Mutating a nanobody against a bacterial DUF2314 protein

The target is a bacterial DUF2314 domain-containing protein: MEPIFRHIRKSDKEIDKAHRQCSDTINRFIEMVKIGGESTYMAKLSFRDPEKSEQEGMDHIFYLWLSDVLYHPDTNLLSGIFFEIPDGFEKWHQIGQRLGFDPEDVFDWMVIDKGHAKGAYTLRVSRERLATEQERKDFDLYIGVASYE

The starting nanobody, numbered sequentially rather than by an antibody scheme: QVQLVESGGGSVQAGGSLRLSCAASGSTSSININGWFRQAPGKEREGVAALIRSGGSTYYADSVKGRFTVSLDNAKNTVYLQMNSLKPEDTALYYCAAARFVNMDDPLNTPFRYWGQGTQVTVSA

In silico complex, binder last:
Amino acid sequence: MEPIFRHIRKSDKEIDKAHRQCSDTINRFIEMVKIGGESTYMAKLSFRDPEKSEQEGMDHIFYLWLSDVLYHPDTNLLSGIFFEIPDGFEKWHQIGQRLGFDPEDVFDWMVIDKGHAKGAYTLRVSRERLATEQERKDFDLYIGVASYE
Amino acid sequence: QVQLVESGGGSVQAGGSLRLSCAASGSTSSININGWFRQAPGKEREGVAALIRSGGSTYYADSVKGRFTVSLDNAKNTVYLQMNSLKPEDTALYYCAAARFVNMDDPLNTPFRYWGQGTQVTVSA
């Protein structure tokens, strides 16, 4: 199961609420990133699929998590690394590329500290929509999470 | 959607100066980096200068360092390229570009999503 890459659903109130929680807490994430340490720092960004959007005459948005998030004080940007790229997107981006983005462009954030996950607001929604408790356990093991704060 | 319109191109003798302008309209709050590119006849398009809007960091190709300056007027949503000490090899069609996301390893190699139509700069010997 690969919960990291998803197409946006139109009119999804639970995801919208979760995204607002991310926006309301983004400064907490930035503070944790500035301190750093051995935690995992991740940010989820939205991307427009230019080919599908042109074909359909409307925006087609997908989401990717970036890892190894850093804060850049000279630009006030965050950055993260692509660890997966969907088919057809490699003409624009590469695995391992460090992408800079505005904190306001963060759709969701996550910090995993010794298996304890902070943030992950949209991720929690997706996790609760899995059909079984075994699937939720498998998902948590895959992403390295033992508990949610 | 972002629209970019360049102006300020023209003909000048070697050693002269020109200032290019790039007026941006539309969803400009989503732009985090602006770039200038050029393409001479028979050559590939190359990055010339870039500016990260937040913090104002600038980046230049080696061939133009010390001669060209990129700047931003936030109030006018306009990016400028001041080109001094122009040489015949600067002759090219100049494009402005913009992107939401930045290649932090090499800002000049950002995959820019928005492009202007170009303005011609011709430098006579």

Every structure and binding verdict here comes from computation, not from experiment.

The first step puts asparagine in place of the nanobody's Ile52 and threonine in place of its Met104. Ile52, in CDR2, rests against the target's Thr75. Met104, in CDR3, lies against the target's His72, Arg98 and Gly100, with a backbone hydrogen bond to Arg98. Would this variant outperform the parent, meaning the best design so far? No, it is predicted to do far worse, with no reliable binding pose. Both mutations trade hydrophobic surface for smaller polar groups, which may be the trouble.

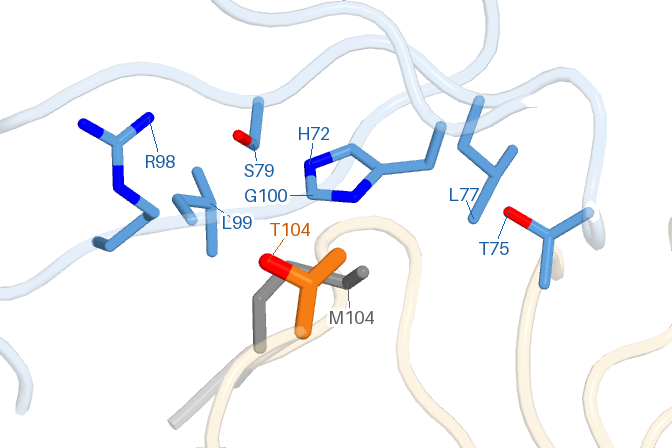
Threonine in place of Met104 near the target's His72, Arg98 and Gly100, with the old side chain gray, the new one orange and the target's residues blue. Each close-up shows one of several predicted models, with close polar atoms joined by dashes; the text counts only contacts that most of the models share.

Is binding gained or reduced with aspartate in place of Asn103, which grazes the target's Gln97 and Arg98, and leucine in place of Met104? It is sharply reduced in the model, and again no convincing pose emerges. Branched leucine may fit where methionine did only with difficulty, though the new charge could also matter.

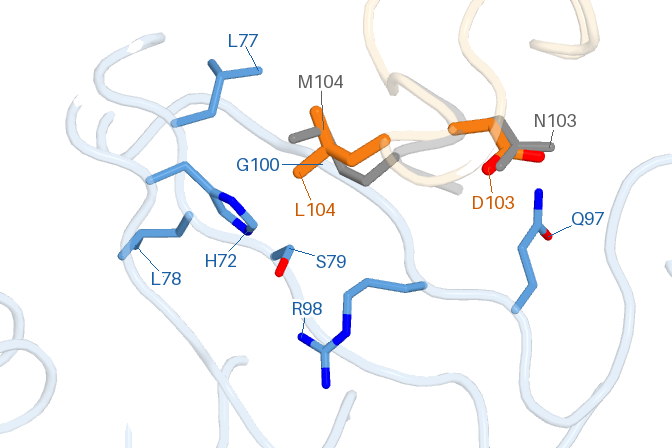
Leucine at 104 and aspartate at 103, overlaid on the parent's pose near the target's His72, Gln97 and Arg98.

The nanobody's Ser54, in CDR2, hydrogen-bonds to the backbone of the target's Thr75. How does a variant with threonine in its place bind? It is predicted to bind about as the parent does, so serine stays. Threonine also carries a hydroxyl and makes the same bond.

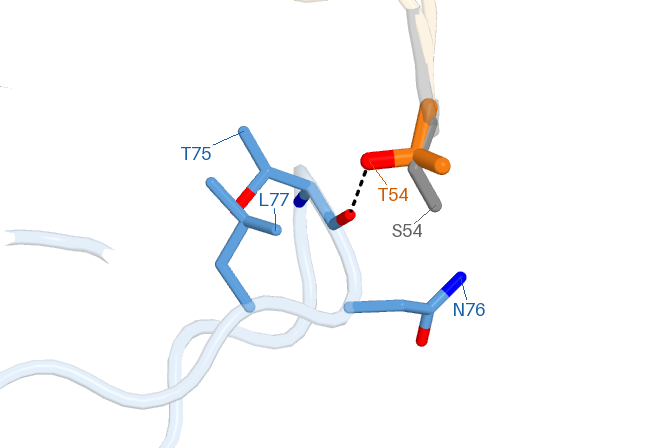
Threonine in place of Ser54 beside the target's Thr75, Asn76 and Leu77.

Does alanine in place of that same Ser54 sacrifice binding strength? Yes, predicted strength falls. Alanine only brushes the target's Thr75 and Asn76, and the hydrogen bond is gone. Together with the threonine result, this suggests that the hydroxyl is what counts.

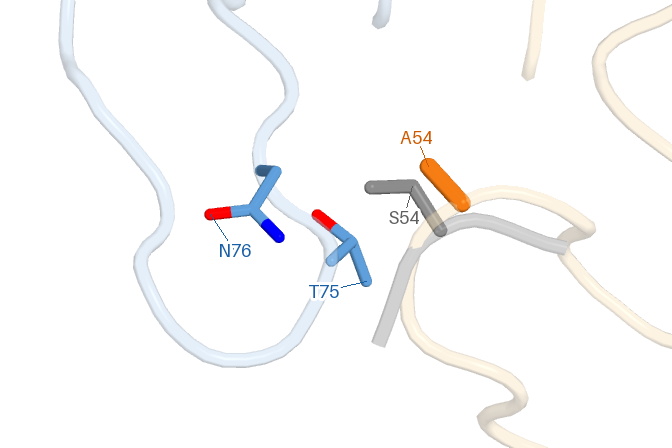
Alanine in place of Ser54 beside the target's Thr75 and Asn76.

The nanobody's Pro111, in CDR3, makes only glancing contact with the target's Trp92, His93 and Gln97. Would asparagine in its place outperform the parent? Yes, it is predicted to, and this variant becomes the parent. Asn111 settles against Trp92, while the nanobody's Arg113 leaves that ring and ends up near the target's like-charged Arg48. Removing proline's rigid ring may let the loop sit more comfortably.

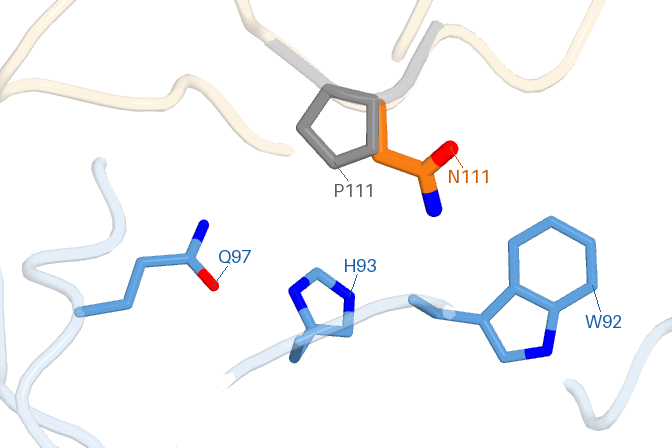
Asparagine in place of Pro111 near the target's Trp92, His93 and Gln97.

The next step puts histidine in place of Arg100, lysine in place of Phe101 and glutamine in place of Val102, all in CDR3. Arg100 forms a salt bridge with the target's Asp105. Phe101 sits among the target's Leu45, Phe47, Leu99 and Phe101, while Val102 touches the target's Leu77 and pairs backbones with its Gly100. Is binding gained or reduced? Predicted binding drops steeply, leaving no dependable pose. Disturbing a charge pair and two hydrophobic contacts at once is probably too much.

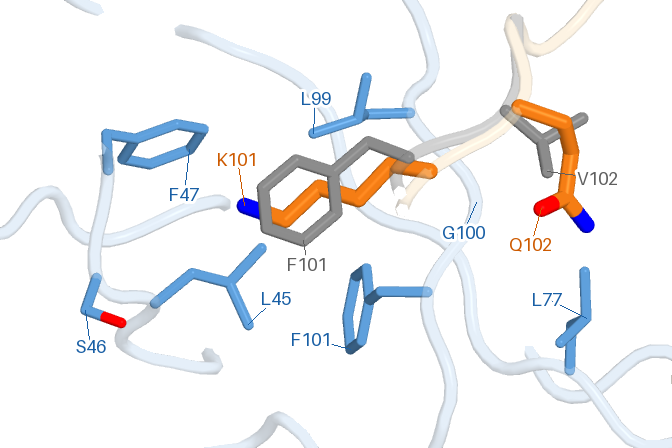
Lysine at 101 and glutamine at 102, overlaid on the parent's pose near the target's Leu45, Phe47, Leu77 and Leu99.

How does the nanobody bind with lysine in place of Asn32, a CDR1 residue hydrogen-bonded to the target's Asp105, and arginine in place of Phe101 on the hydrophobic patch? It is predicted to bind more tightly, and both mutations carry forward. Lys32 lies against the target's Leu77 and forms a salt bridge with its Asp102. Arg101 still touches the target's Leu45, Leu99 and Phe101, and adds a hydrogen bond to the Ser46 backbone and a salt bridge to Asp105. Positive charge seems to suit this acidic edge, although neither mutation can claim the gain alone.

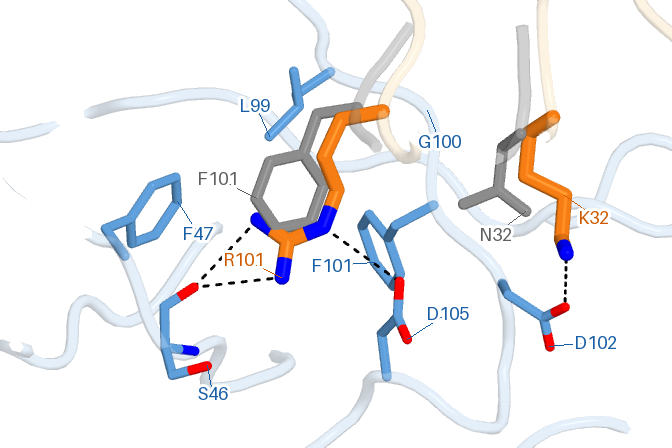
Arginine in place of Phe101 and lysine in place of Asn32, with the target's Ser46, Leu99, Asp102 and Asp105.

Now come threonine in place of Ser57, serine in place of Arg101 and glutamate in place of the nanobody's own Asp105. Ser57 skims the target's Asp74, Arg101 makes the contacts just described, and the nanobody's Asp105 hydrogen-bonds to the backbone of the target's Arg98. Does this sacrifice strength? Yes, a great deal in the model, which finds no trustworthy pose. Serine is probably too short to do arginine's work, but the other mutations may share the blame.

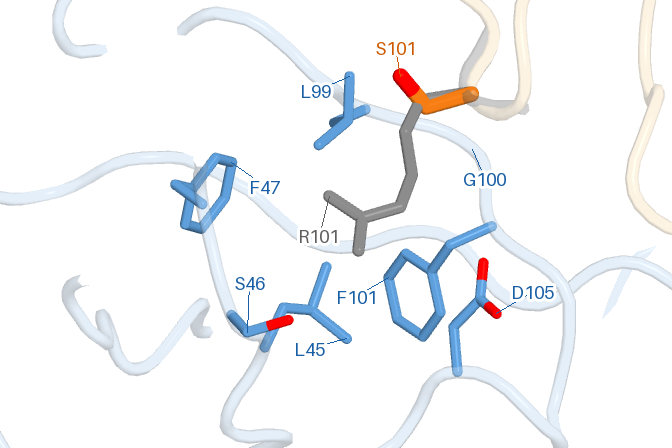
Serine in place of Arg101, overlaid on the parent's pose near the target's Leu45, Ser46, Leu99 and Asp105.

Would asparagine in place of Lys32, the partner of the target's Asp102, and leucine in place of Asn111, which rests on the target's Trp92, outperform the parent? No, the prediction is roughly a tie, and the parent stays. Asn32 touches Leu77 and hydrogen-bonds to Asp102, while Leu111 keeps the Trp92 contact. Unless the effects cancel, neither the charge at 32 nor the amide at 111 is essential.

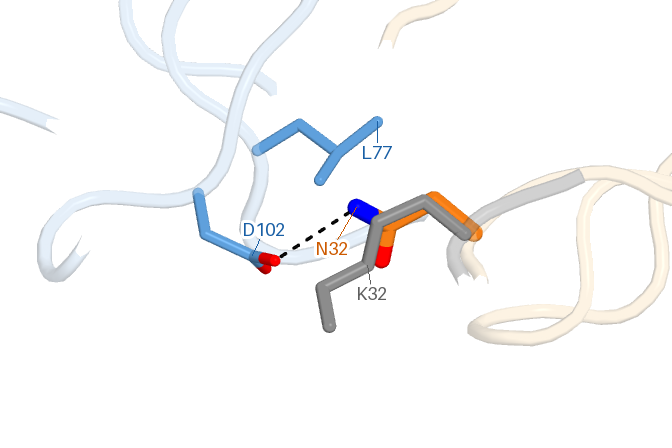
Asparagine in place of Lys32 beside the target's Leu77 and Asp102.

The following step puts isoleucine in place of Val102, tryptophan in place of Met104 and glutamine in place of Arg113. Val102 pairs backbones with the target's Gly100, Met104 covers the target's His72, Arg98 and Gly100, and Arg113 presses against the target's Arg48. Is binding gained or reduced? It is gained in the model, and all three mutations pass into the new parent. Trp104 keeps methionine's contacts and extends to the target's Leu77 and Ser79. Ile102 retains the backbone bond, Gln113 makes no lasting contact, and the nanobody's Ile52 slips off Thr75. Broader packing and relief from charge repulsion are both plausible causes.

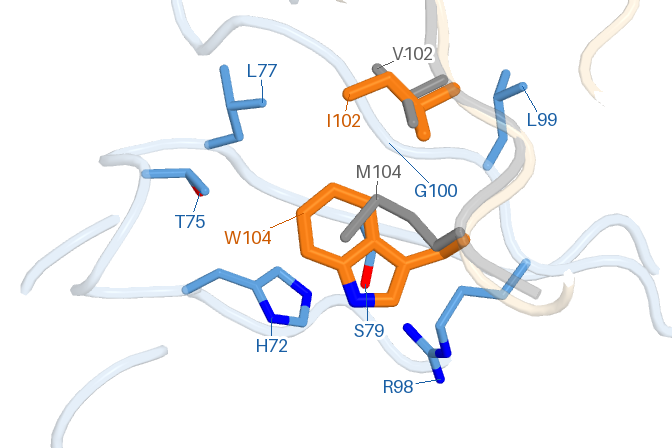
Tryptophan in place of Met104 and isoleucine in place of Val102, with the target's His72, Leu77, Ser79, Arg98 and Gly100.

How does the nanobody bind with glutamine in place of Arg100, which forms a salt bridge with the target's Asp105? It is predicted to bind more weakly. Gln100 still touches and hydrogen-bonds to that aspartate, so the missing positive charge is the likely cost.

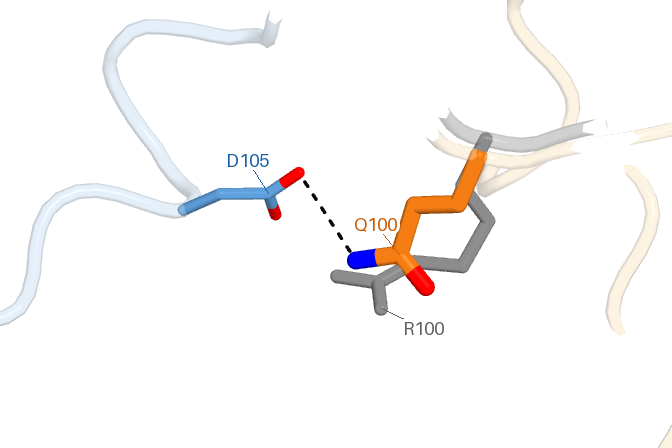
Glutamine in place of Arg100 beside the target's Asp105.

Arg101 currently contacts the target's Leu45, Ser46, Leu99 and Asp105, and Trp104 spans the surface from its His72 to its Arg98. Does phenylalanine in place of Arg101, with isoleucine in place of Trp104, sacrifice strength? Yes, the model expects weaker binding. Phe101 returns to the hydrophobic patch without arginine's polar bonds. Ile104 loses the target's Ser79 and Gly100 and the backbone bond to Arg98, perhaps because it is too compact for this site.

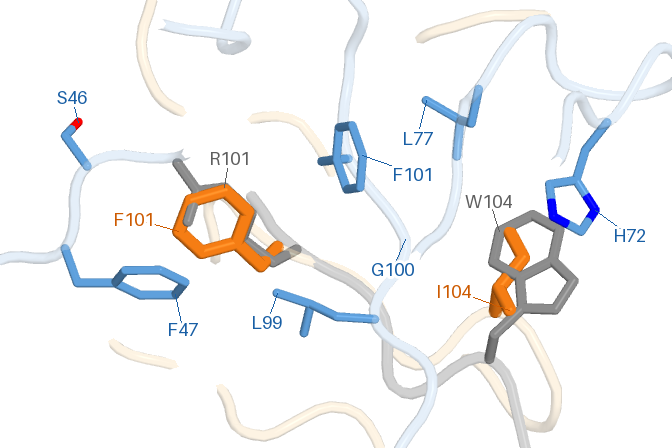
Phenylalanine in place of Arg101 and isoleucine in place of Trp104, with the target's Phe47, His72, Leu77 and Leu99.

Would aspartate in place of Lys32, which contacts the target's Leu77 and Asp102, and tyrosine in place of Ser54, bonded to the target's Thr75, outperform the parent? No, the variant is predicted to fall far short. Asp32 sits close to the like-charged Asp102, and Tyr54 loses the hydrogen bond and merely grazes the target's Asp74. Repulsion and an oversized side chain probably both contribute.

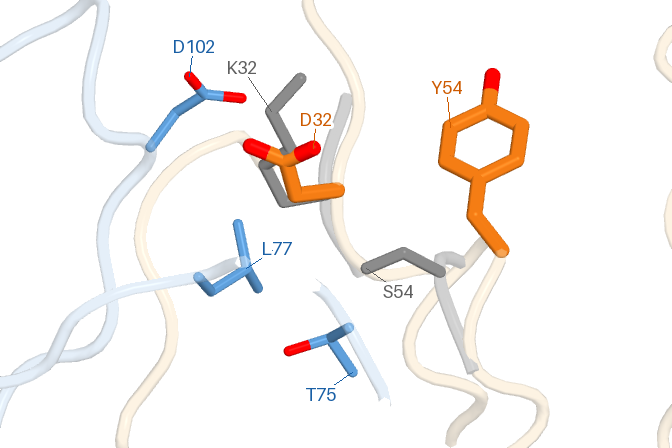
Aspartate in place of Lys32 and tyrosine in place of Ser54, with the target's Thr75, Leu77 and Asp102.

Is binding gained or reduced with phenylalanine in place of Arg101, which links the hydrophobic patch to the target's Asp105, and aspartate in place of Asn103, at the fringe of the target's Gln97 and Arg98? Neither: predicted binding is about unchanged, and the parent stays. Phe101 fills the patch, Asp103 remains peripheral, and the nanobody's Lys32 switches its salt bridging from the target's Asp102 to Glu104 and Asp105. Each mutation appeared earlier in a weaker variant that also changed position 104, which points to leucine and isoleucine there as the likelier problems.

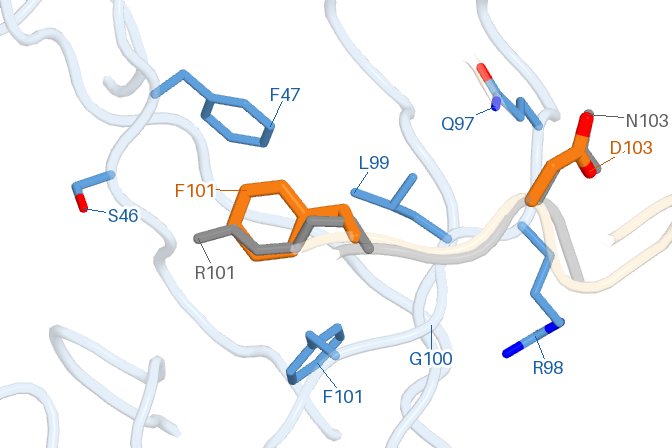
Phenylalanine in place of Arg101 and aspartate in place of Asn103, with the target's Phe47, Gln97, Arg98 and Leu99.

How does the nanobody bind with serine in place of Gly55, glutamate in place of Arg100 and tyrosine in place of Arg101? Gly55 lightly touches the target's Asp74, and both arginines form salt bridges with its Asp105. The variant is predicted to bind much more weakly, in a shifted pose. Glu100 pairs with the target's Arg48, Tyr101 moves toward its Phe47 and His93, and Ser55 meets Thr75 while Ser54 loses hold of it. Losing both positive charges beside Asp105 may be what displaces the nanobody.

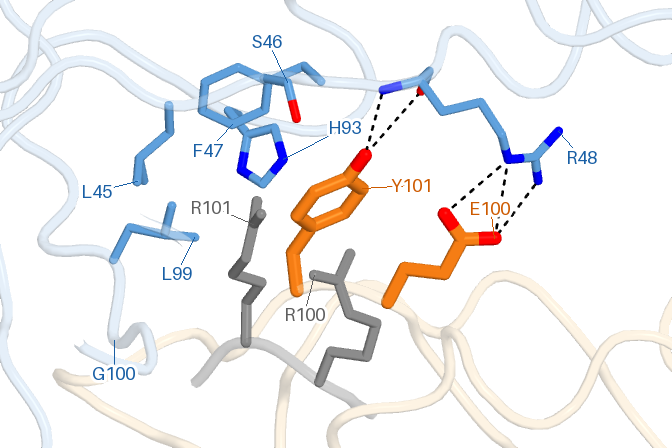
Tyrosine in place of Arg101 and glutamate in place of Arg100, with the target's Phe47, Arg48, His93 and Leu99.

Ser54 in the current parent both lies against the target's Thr75 and hydrogen-bonds to its backbone. Does threonine in its place sacrifice strength here? No, predicted strength is about preserved, and the parent is kept. Thr54 holds both contacts, again suggesting that either small hydroxyl side chain will do.

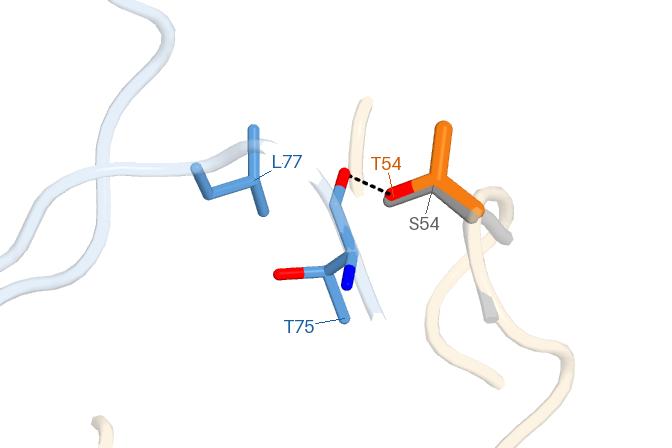
Threonine in place of Ser54 beside the target's Thr75 and Leu77.

The best design overall carries Lys32, Arg101, Ile102, Trp104, Asn111 and Gln113. It has a confidently modelled interface and is predicted to bind far better than the starting nanobody: QVQLVESGGGSVQAGGSLRLSCAASGSTSSIKINGWFRQAPGKEREGVAALIRSGGSTYYADSVKGRFTVSLDNAKNTVYLQMNSLKPEDTALYYCAAARRINWDDPLNTNFQYWGQGTQVTVSA

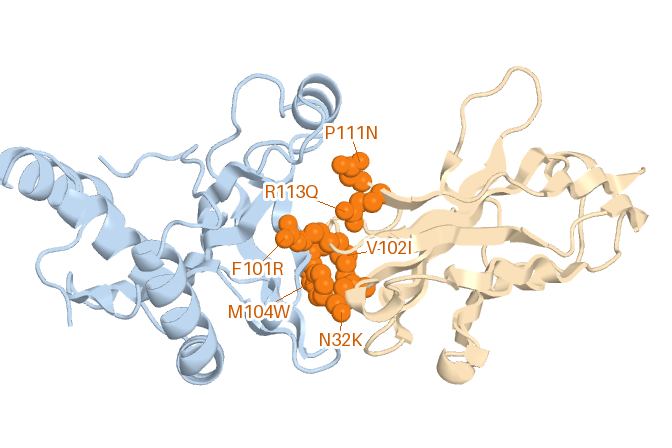
The final complex, with the target pale blue, the nanobody pale orange and the side chains that differ from the start as orange spheres.

The predictions favor an interface carried mainly by CDR3. Nanobody position 100 wants arginine facing the target's Asp105. Position 101 wants enough nonpolar surface to cover the target's Leu45 and Leu99, which arginine and phenylalanine both supply. Positions 102 and 104 pair backbones with the target's Gly100 and Arg98, with valine or isoleucine at 102 and a long or broad hydrophobic side chain at 104, tryptophan in the best design. Support comes from serine or threonine at 54 for the target's Thr75, lysine or asparagine at 32 for its acidic edge, and asparagine, or perhaps leucine, at 111 against its Trp92.

The clearest things to avoid, by these predictions, are removing the charge at 100, removing the hydroxyl at 54 and keeping proline at 111. With less certainty, because they arrived alongside other mutations, the models also disfavor acidic residues at 32 or 100, tyrosine at 54, lysine, serine or tyrosine at 101, and compact branched side chains at 104.